# Minibinder variants against a Fluviicola rhodanese-like protein

The target is a rhodanese-like domain-containing protein from Fluviicola.

Target sequence: MKHSIFLILFSTLFACNQKTTNGKTLVVDVRTESIWRQGHACIGVNIPLPELEKHKSELLKYDTVIFICETGKSAQQATSYMNAEKEHTTIFKNGISWVNYQCP

Starting binder: SALVESIVKEAFKAVDKFHQSKMSKSYKKRVRKAIRIVARALLKYGDKLYEELMKILLNSDNPDVPEIIKSVDDSLIQWIILLVKREIKRAQ

Folding the sequences together gives this model.
Amino acid sequence: MKHSIFLILFSTLFACNQKTTNGKTLVVDVRTESIWRQGHACIGVNIPLPELEKHKSELLKYDTVIFICETGKSAQQATSYMNAEKEHTTIFKNGISWVNYQCP
Amino acid sequence: SALVESIVKEAFKAVDKFHQSKMSKSYKKRVRKAIRIVARALLKYGDKLYEELMKILLNSDNPDVPEIIKSVDDSLIQWIILLVKREIKRAQ
């Protein structure tokens, strides 16, 4: 009987964590502000890579965060940085280049 | 100082892992020097935006500082700054 109660509590806690972000996806361009101003995707926000730590708690509120940059190199660095800590449910992905996120 | 060397050790570990230990010995040496320069600057001047820190480093009276900073890829310098800021925060 105690085994069944444990399973129910575990499932409830897991489900609650999955719902806090309302299914939102954020696109984050990690290029410097000056480069971003010269041309950027129509969606997402700019958070330069060196400033990522001070925005960490904001990013963790999303279900998925897709990092983009010029070639994918800085985006992979951002992805690696955020995934170094394993106490979150947010999925961090390397979206490679901002040019892939342009609007028509 | 012991704090600076601890920061260099931890930040370099992340950089080396990301590059799968494939950086050349000479480039690793430059990367360690760059991390140390960034750590000393951030500890001395406090938290700075990227552009402000780069102005300080590139205008340093010690000519070795801008030489080393320019010798490392821009994307890696930005990531070094992020990693050093994290390690300083962890030490507080």
């Amino acid at each position: 009987m105690k085994h069944s109660i444990f399973l129910i509590l575990f499932s409830t806690l897991f489900a609650c964590n999955q719902k806090t972000t309302n299914g939102k996806t954020l696109v984050v361009d990690v290029r410097t502000e000056s480069i971003w101003r010269q041309g950027h995707a129509c969606i997402g926000v700019n958070i330069p890579l060196p400033e990522l730590e001070k925005h960490k708690s904001e990013l963790l509120k999303y279900d998925t965060v897709i990092f983009i940059c010029e070639t994918g190199k800085s985006a992979q660095q951002a992805t690696s940085y955020m995934n170094a800590e394993k106490e979150h449910t947010t999925i961090f992905k390397n979206g490679i280049s901002w040019v892939n996120y342009q609007c028509p | 100082s012991a704090l600076v060397e601890s920061i260099v050790k931890e930040a370099f570990k992340a950089v080396d892992k990301f590059h799968q230990s494939k950086m050349s010995k000479s480039y690793k040496k430059r990367v360690r020097k760059a991390i140390r320069i960034v750590a000393r600057a951030l500890l001395k001047y406090g938290d700075k935006l990227y552009e402000e820190l780069m102005k300080i480093l590139l205008n340093s009276d010690n000519p070795d500082v801008p030489e080393i900073i320019k010798s490392v890829d821009d994307s890696l310098i930005q990531w070094i700054i992020l990693l050093v800021k994290r390690e300083i925060k962890r030490a507080q």

Every structure and binding outcome here is computed rather than measured.

## Trial 1: L83G

With L83G, computed binding goes down sharply. Binder Leu83, in helix 5, rests against target Tyr81, and the variant has no reliable bound model. Glycine removes that hydrophobic side chain and probably loosens the helix too. The starting design remains the running best.

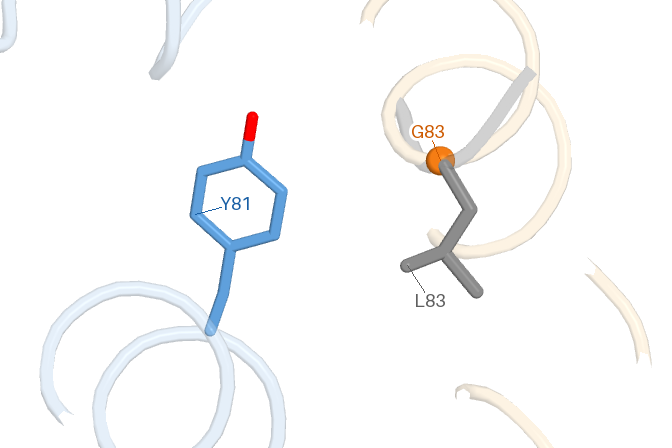
L83G overlaid on the earlier pose near target Tyr81, with the old side chain gray, the new one orange and target residues blue. Here and below, any dashes link polar atoms that lie close in one sampled model; only those that persist from model to model count as bonds in the text.

## Trial 2: S75H

S75H is predicted to be very harmful. Binder Ser75, in helix 5, just brushes target Leu49, Lys73, Ser74 and Gln77. The variant cannot be placed with confidence, perhaps because an imidazole ring needs more room than this spot offers.

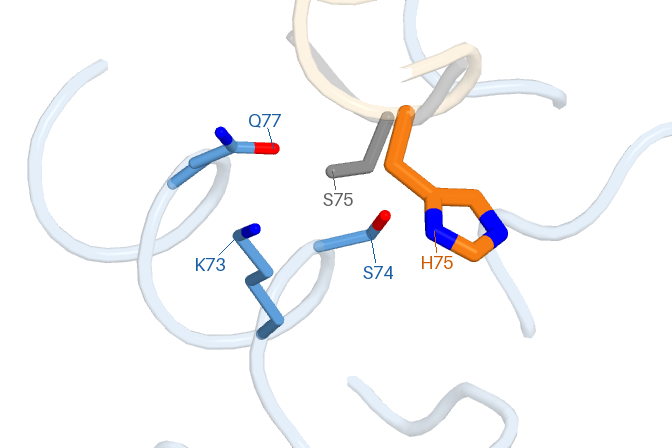
S75H overlaid on the earlier pose, with target Lys73, Ser74 and Gln77.

## Trial 3: L49D

Predicted binding is reduced by L49D. Leu49, in a binder loop, lies against target Glu51. The variant's placement is uncertain, but aspartate would bring a negative charge toward that glutamate, making repulsion a plausible cause.

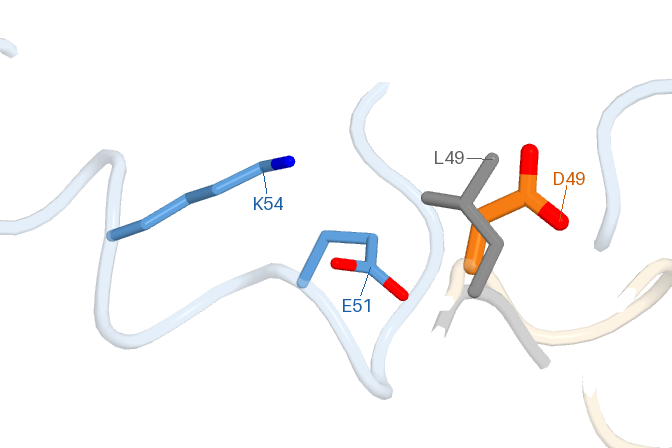
L49D with target Glu51 and Lys54.

## Trial 4: D73L

D73L sends computed binding far down. Asp73, in a binder loop, forms a salt bridge with target Lys73. Leucine cannot pair with that charge, which may be why no convincing complex emerges.

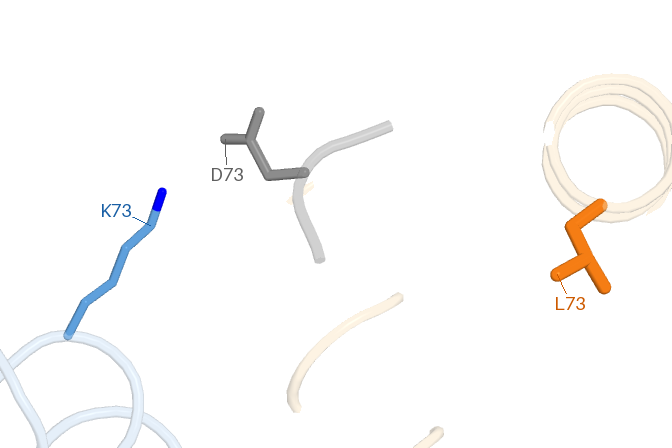
D73L overlaid on the earlier pose beside target Lys73.

## Trial 5: R90L

R90L is predicted to be harmless, but brings no clear gain and is not kept. Binder Arg90, in helix 5, only grazes target Glu85, and leucine makes no lasting contact. The position appears peripheral.

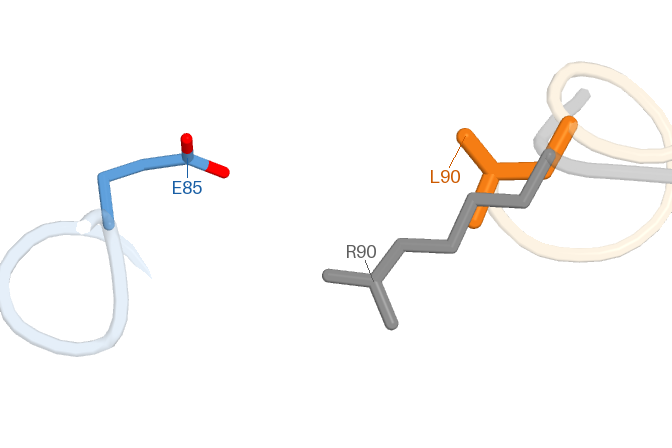
R90L with target Glu85.

## Trial 6: Q78T

Q78T greatly reduces predicted binding. Binder Gln78, in helix 5, sits against target Pro50, while the variant's binding mode is unresolved. Threonine is shorter and branches next to the backbone, so it may both miss the proline and suit the helix less well.

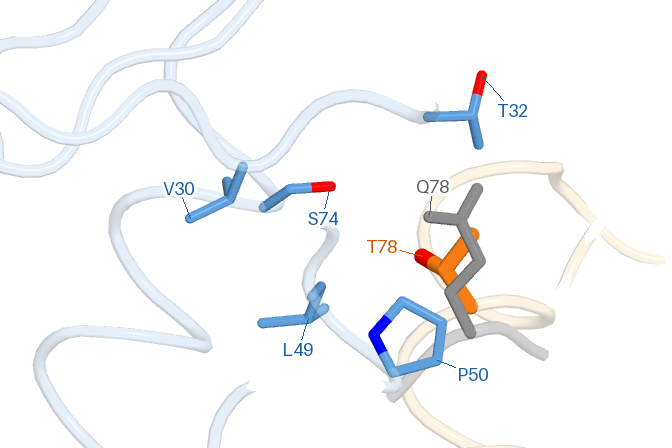
Q78T with target Val30, Thr32, Leu49, Pro50 and Ser74.

## Trial 7: E51R

Computed binding drops steeply with E51R. Binder Glu51, in helix 3, has only a glancing contact with target Thr32, and the variant yields no dependable complex. That contact does not explain so large a loss, though arginine's length or reversed charge might.

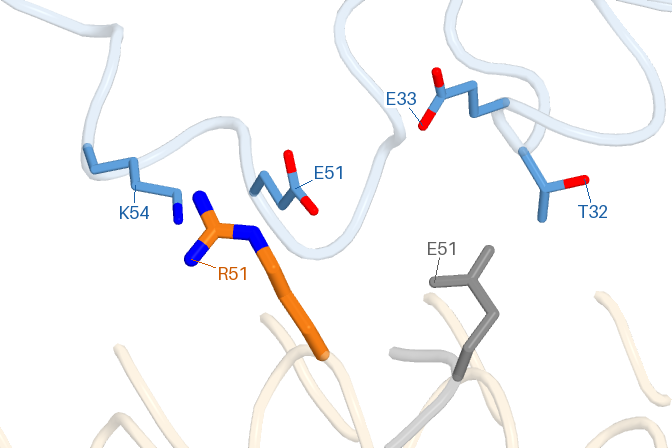
E51R overlaid on the earlier pose, with target Thr32, Glu33, Glu51 and Lys54.

## Trial 8: Q78I

Q78I is predicted to be strongly harmful. Binder Gln78 meets target Pro50, and although isoleucine might seem a good partner for a proline ring, the variant has no trustworthy placement. Isoleucine and threonine are both beta-branched, suggesting a need for glutamine's reach, shape or amide.

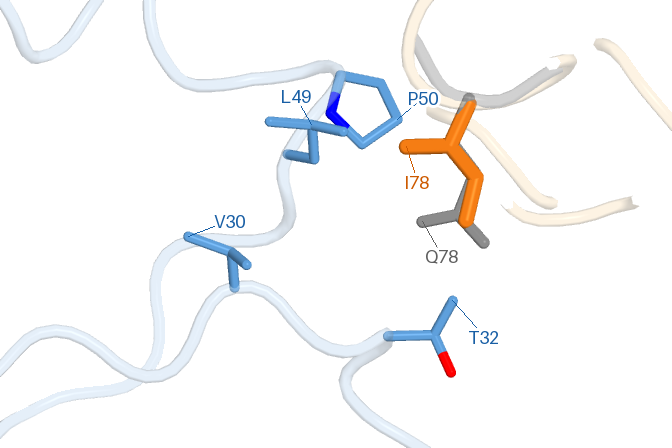
Q78I overlaid on the earlier pose, with target Val30, Thr32, Leu49 and Pro50.

## Trial 9: I81V

With I81V, computed binding goes up, and the variant becomes the running best. Both side chains contact target Pro50 from helix 5, but their neighbours shift. The backbone of binder Tyr50 gains a hydrogen bond to target Glu51, and binder Ser75 gains one to target Lys73. Binder Trp79 trades target Leu49 for Tyr81, while binder Phe18 leaves target Gln76. The smaller valine may let the binder settle into a better fit.

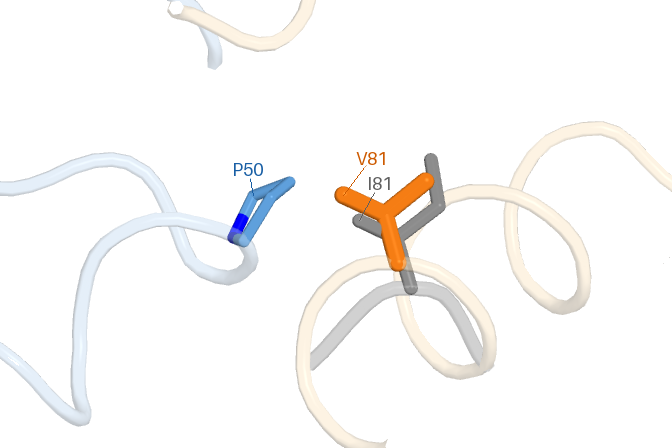
I81V with target Pro50.

## Trial 10: R86H

Predicted binding is much reduced by R86H. In the running best, binder Arg86 extends from helix 5 along target Glu53 and Tyr81. The variant gives no reliable arrangement, possibly because a short, rigid ring cannot follow that surface as arginine does.

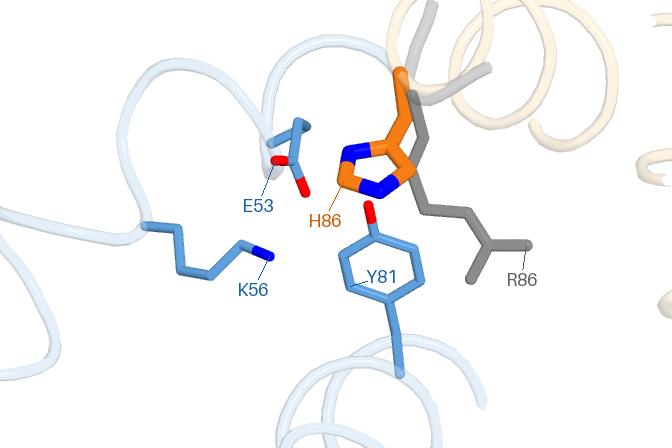
R86H overlaid on the earlier pose, with target Glu53, Lys56 and Tyr81.

## Trial 11: L76D

L76D is predicted to be helpful and joins I81V in the running best. Binder Leu76, in helix 5, has no persistent target contact, whereas aspartate forms a salt bridge with target Lys73 and a hydrogen bond to target Gln77. These polar links probably drive the gain.

Elsewhere, binder Phe18 picks up target Lys73 and Gln76, and binder Asp47 moves away from the like charge of target Glu51. Binder Leu49 loses its contact with target Glu51, as does binder Tyr50 with target Thr32.

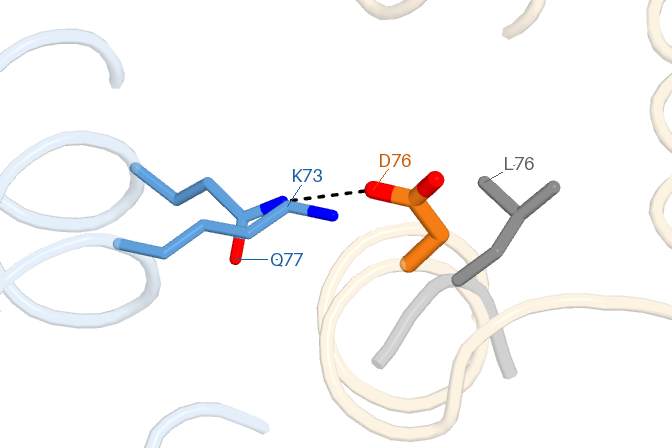
L76D with target Lys73 and Gln77.

## Trial 12: L82K

Computed binding falls a long way with L82K. Binder Leu82, in helix 5, nestles among target Leu49, Pro50, Leu52, Glu53 and Tyr81. No confident complex forms with lysine, likely because burying a charge in this largely nonpolar patch is costly.

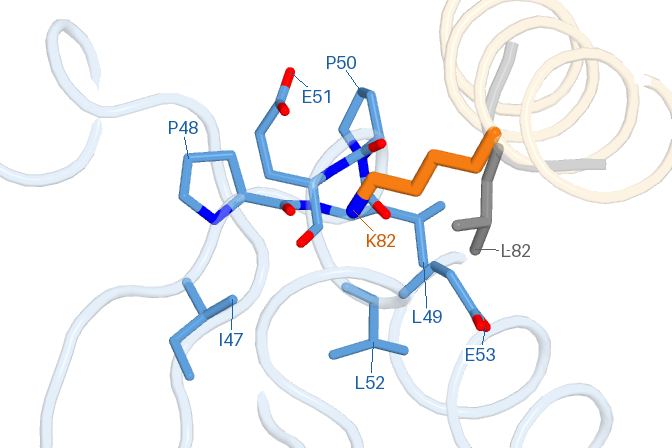
L82K overlaid on the earlier pose, with target residues Ile47 through Glu53.

## Trial 13: R86D

R86D reduces predicted binding and is not kept. Like binder Arg86, the aspartate lies against target Tyr81, and it adds a hydrogen bond to that tyrosine and a salt bridge with target Lys56. Binder Lys85 also gains contact with target Glu53.

However, like charges draw together: binder Asp47 nears target Glu53, and binder Lys85 nears target Lys54. These repulsions, or the loss of arginine's long chain, may outweigh the new bonds.

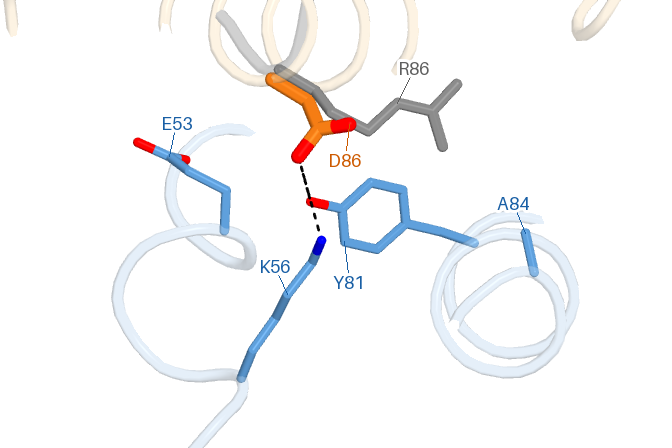
R86D with target Glu53, Lys56, Tyr81 and Ala84.

## Trial 14: W79Y

Predicted binding is improved by W79Y, which is carried forward with I81V+L76D. Going into this trial, binder Trp79 in helix 5 touches target Leu49 and Gln77. Tyrosine keeps target Gln77 and exchanges Leu49 for Tyr81. The smaller ring may fit better against this target helix, enough to offset binder Asp47 again approaching the like charge of target Glu51.

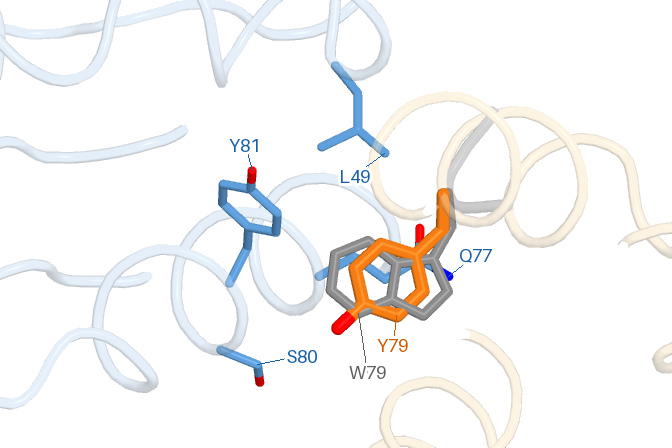
W79Y with target Leu49, Gln77, Ser80 and Tyr81.

## Trial 15: D76R

D76R is predicted to be severely harmful. Binder Asp76 pairs with target Lys73 and hydrogen-bonds to target Gln77, and the variant's position on the target is uncertain. Arginine would set a positive charge beside the lysine, so the result supports a preference for an acid here.

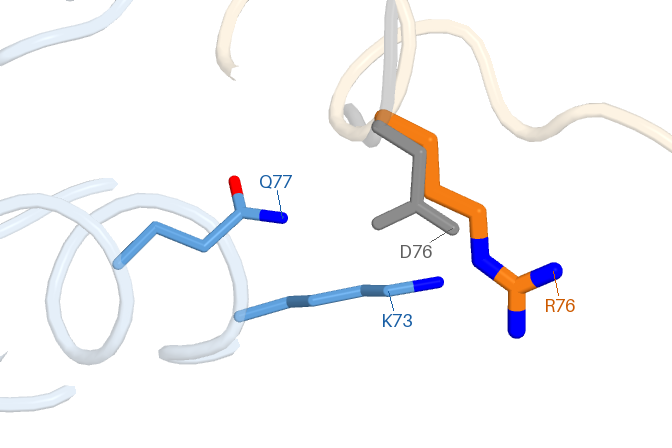
D76R with target Lys73 and Gln77.

## Trial 16: E51D

E51D leaves predicted binding essentially unchanged, and the running best stands. Binder Glu51 skims target Thr32, Glu33 and Ser34, while aspartate holds no regular contact. Binder Asp47 also moves away from target Glu51. Taken with E51R, this suggests that charge or size matters more here than those light contacts.

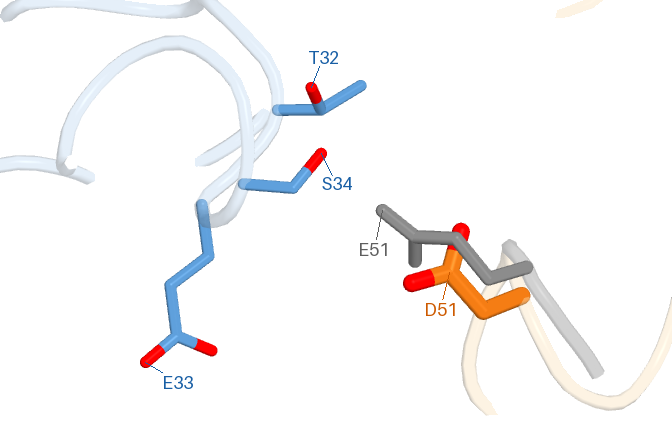
E51D with target Thr32, Glu33 and Ser34.

## Trial 17: L82K

L82K, now in the design carrying W79Y, again takes computed binding sharply down. Binder Leu82 still sits among target Leu49, Pro50, Leu52, Glu53 and Tyr81, and lysine again leaves the complex unresolved. The nearby tyrosine apparently makes a buried charge no easier to accept.

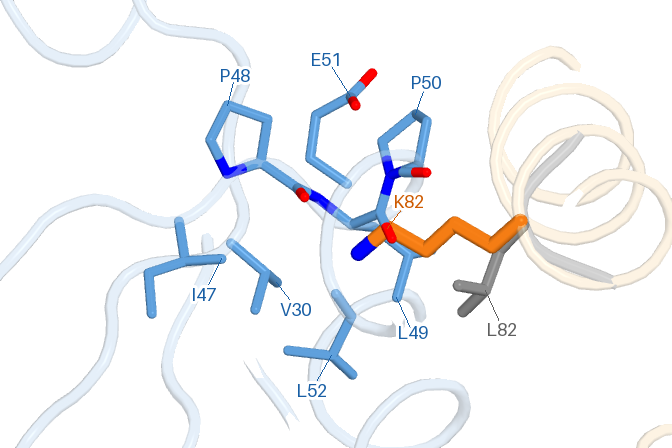
L82K overlaid on the earlier pose, with target Val30 and Ile47 through Leu52.

## Trial 18: V81W

With V81W, computed binding goes down. Tryptophan touches target Pro50 as binder Val81 does, but binder Lys85 loses its salt bridge with target Glu51. Binder Asp47 also parts from that glutamate, a relief that does not seem to compensate. As with the comparison to isoleucine, the smaller side chain appears to seat the helix better.

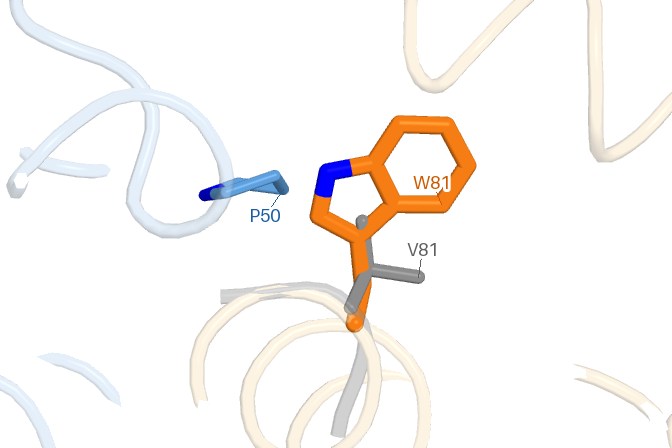
V81W with target Pro50.

## Trial 19: K89I

Predicted binding is about the same with K89I, and the substitution is not kept. Binder Lys89, in helix 5, lies along target Glu53 and forms a salt bridge with it, while isoleucine hardly reaches it. This bridge seems to add little, perhaps because water competes for the charges at the interface edge.

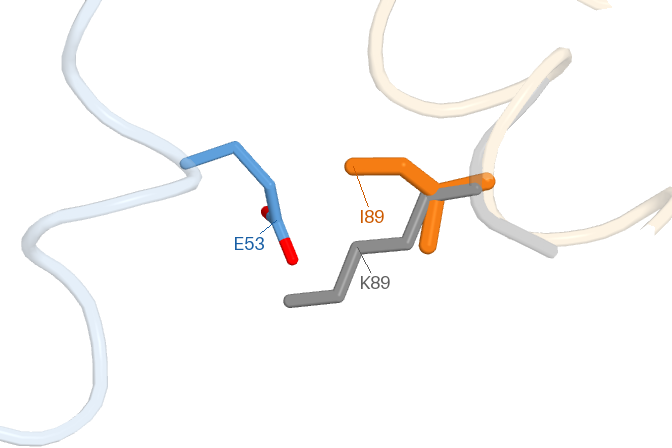
K89I with target Glu53.

## The resulting design

The best design overall carries L76D+W79Y+I81V. Its predicted binding is greatly improved over the start, and its interface is modelled with confidence.

Final binder: SALVESIVKEAFKAVDKFHQSKMSKSYKKRVRKAIRIVARALLKYGDKLYEELMKILLNSDNPDVPEIIKSVDDSDIQYIVLLVKREIKRAQ

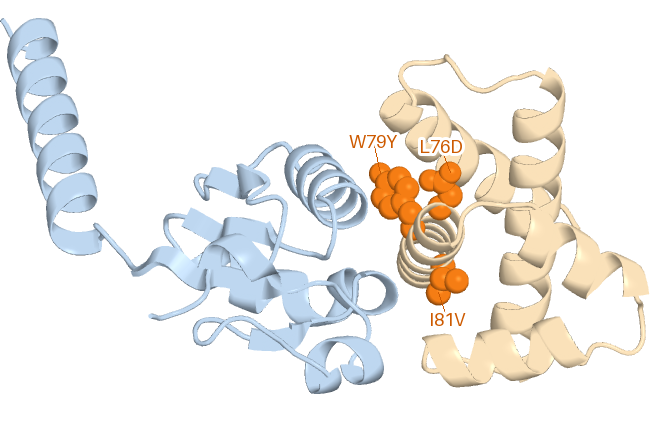
The whole final complex, with the target pale blue, the binder pale orange and side chains that differ from the start as orange spheres.

## What this target wants from a binder

The predictions favor an interface carried by binder helix 5, with a nonpolar centre. Binder Leu82 fills the patch around target Leu49, Pro50, Leu52 and Tyr81. Against target Pro50, the preferred binder residues are glutamine at 78 and a small valine at 81. Against target Tyr81, they are tyrosine at 79, leucine at 83 and a long arginine at 86.

Around target Lys73 and Gln77, the predictions favor acidic and small polar side chains. Binder Asp73 and Asp76 pair with the lysine, Ser75 hydrogen-bonds to it, and Asp76 also reaches the glutamine. Binder Phe18, Tyr50 and Lys85 add contacts, but no substitution tests their worth. Binder positions 89 and 90 tolerate the hydrophobic residues tried, and position 51 accepts either acid.

The binder substitutions to avoid, by these predictions, are a positive charge at 51, 76 or 82, aspartate at 49 or 86, histidine at 75 or 86, beta-branching at 78, bulk at 81, glycine at 83 and loss of the acid at 73.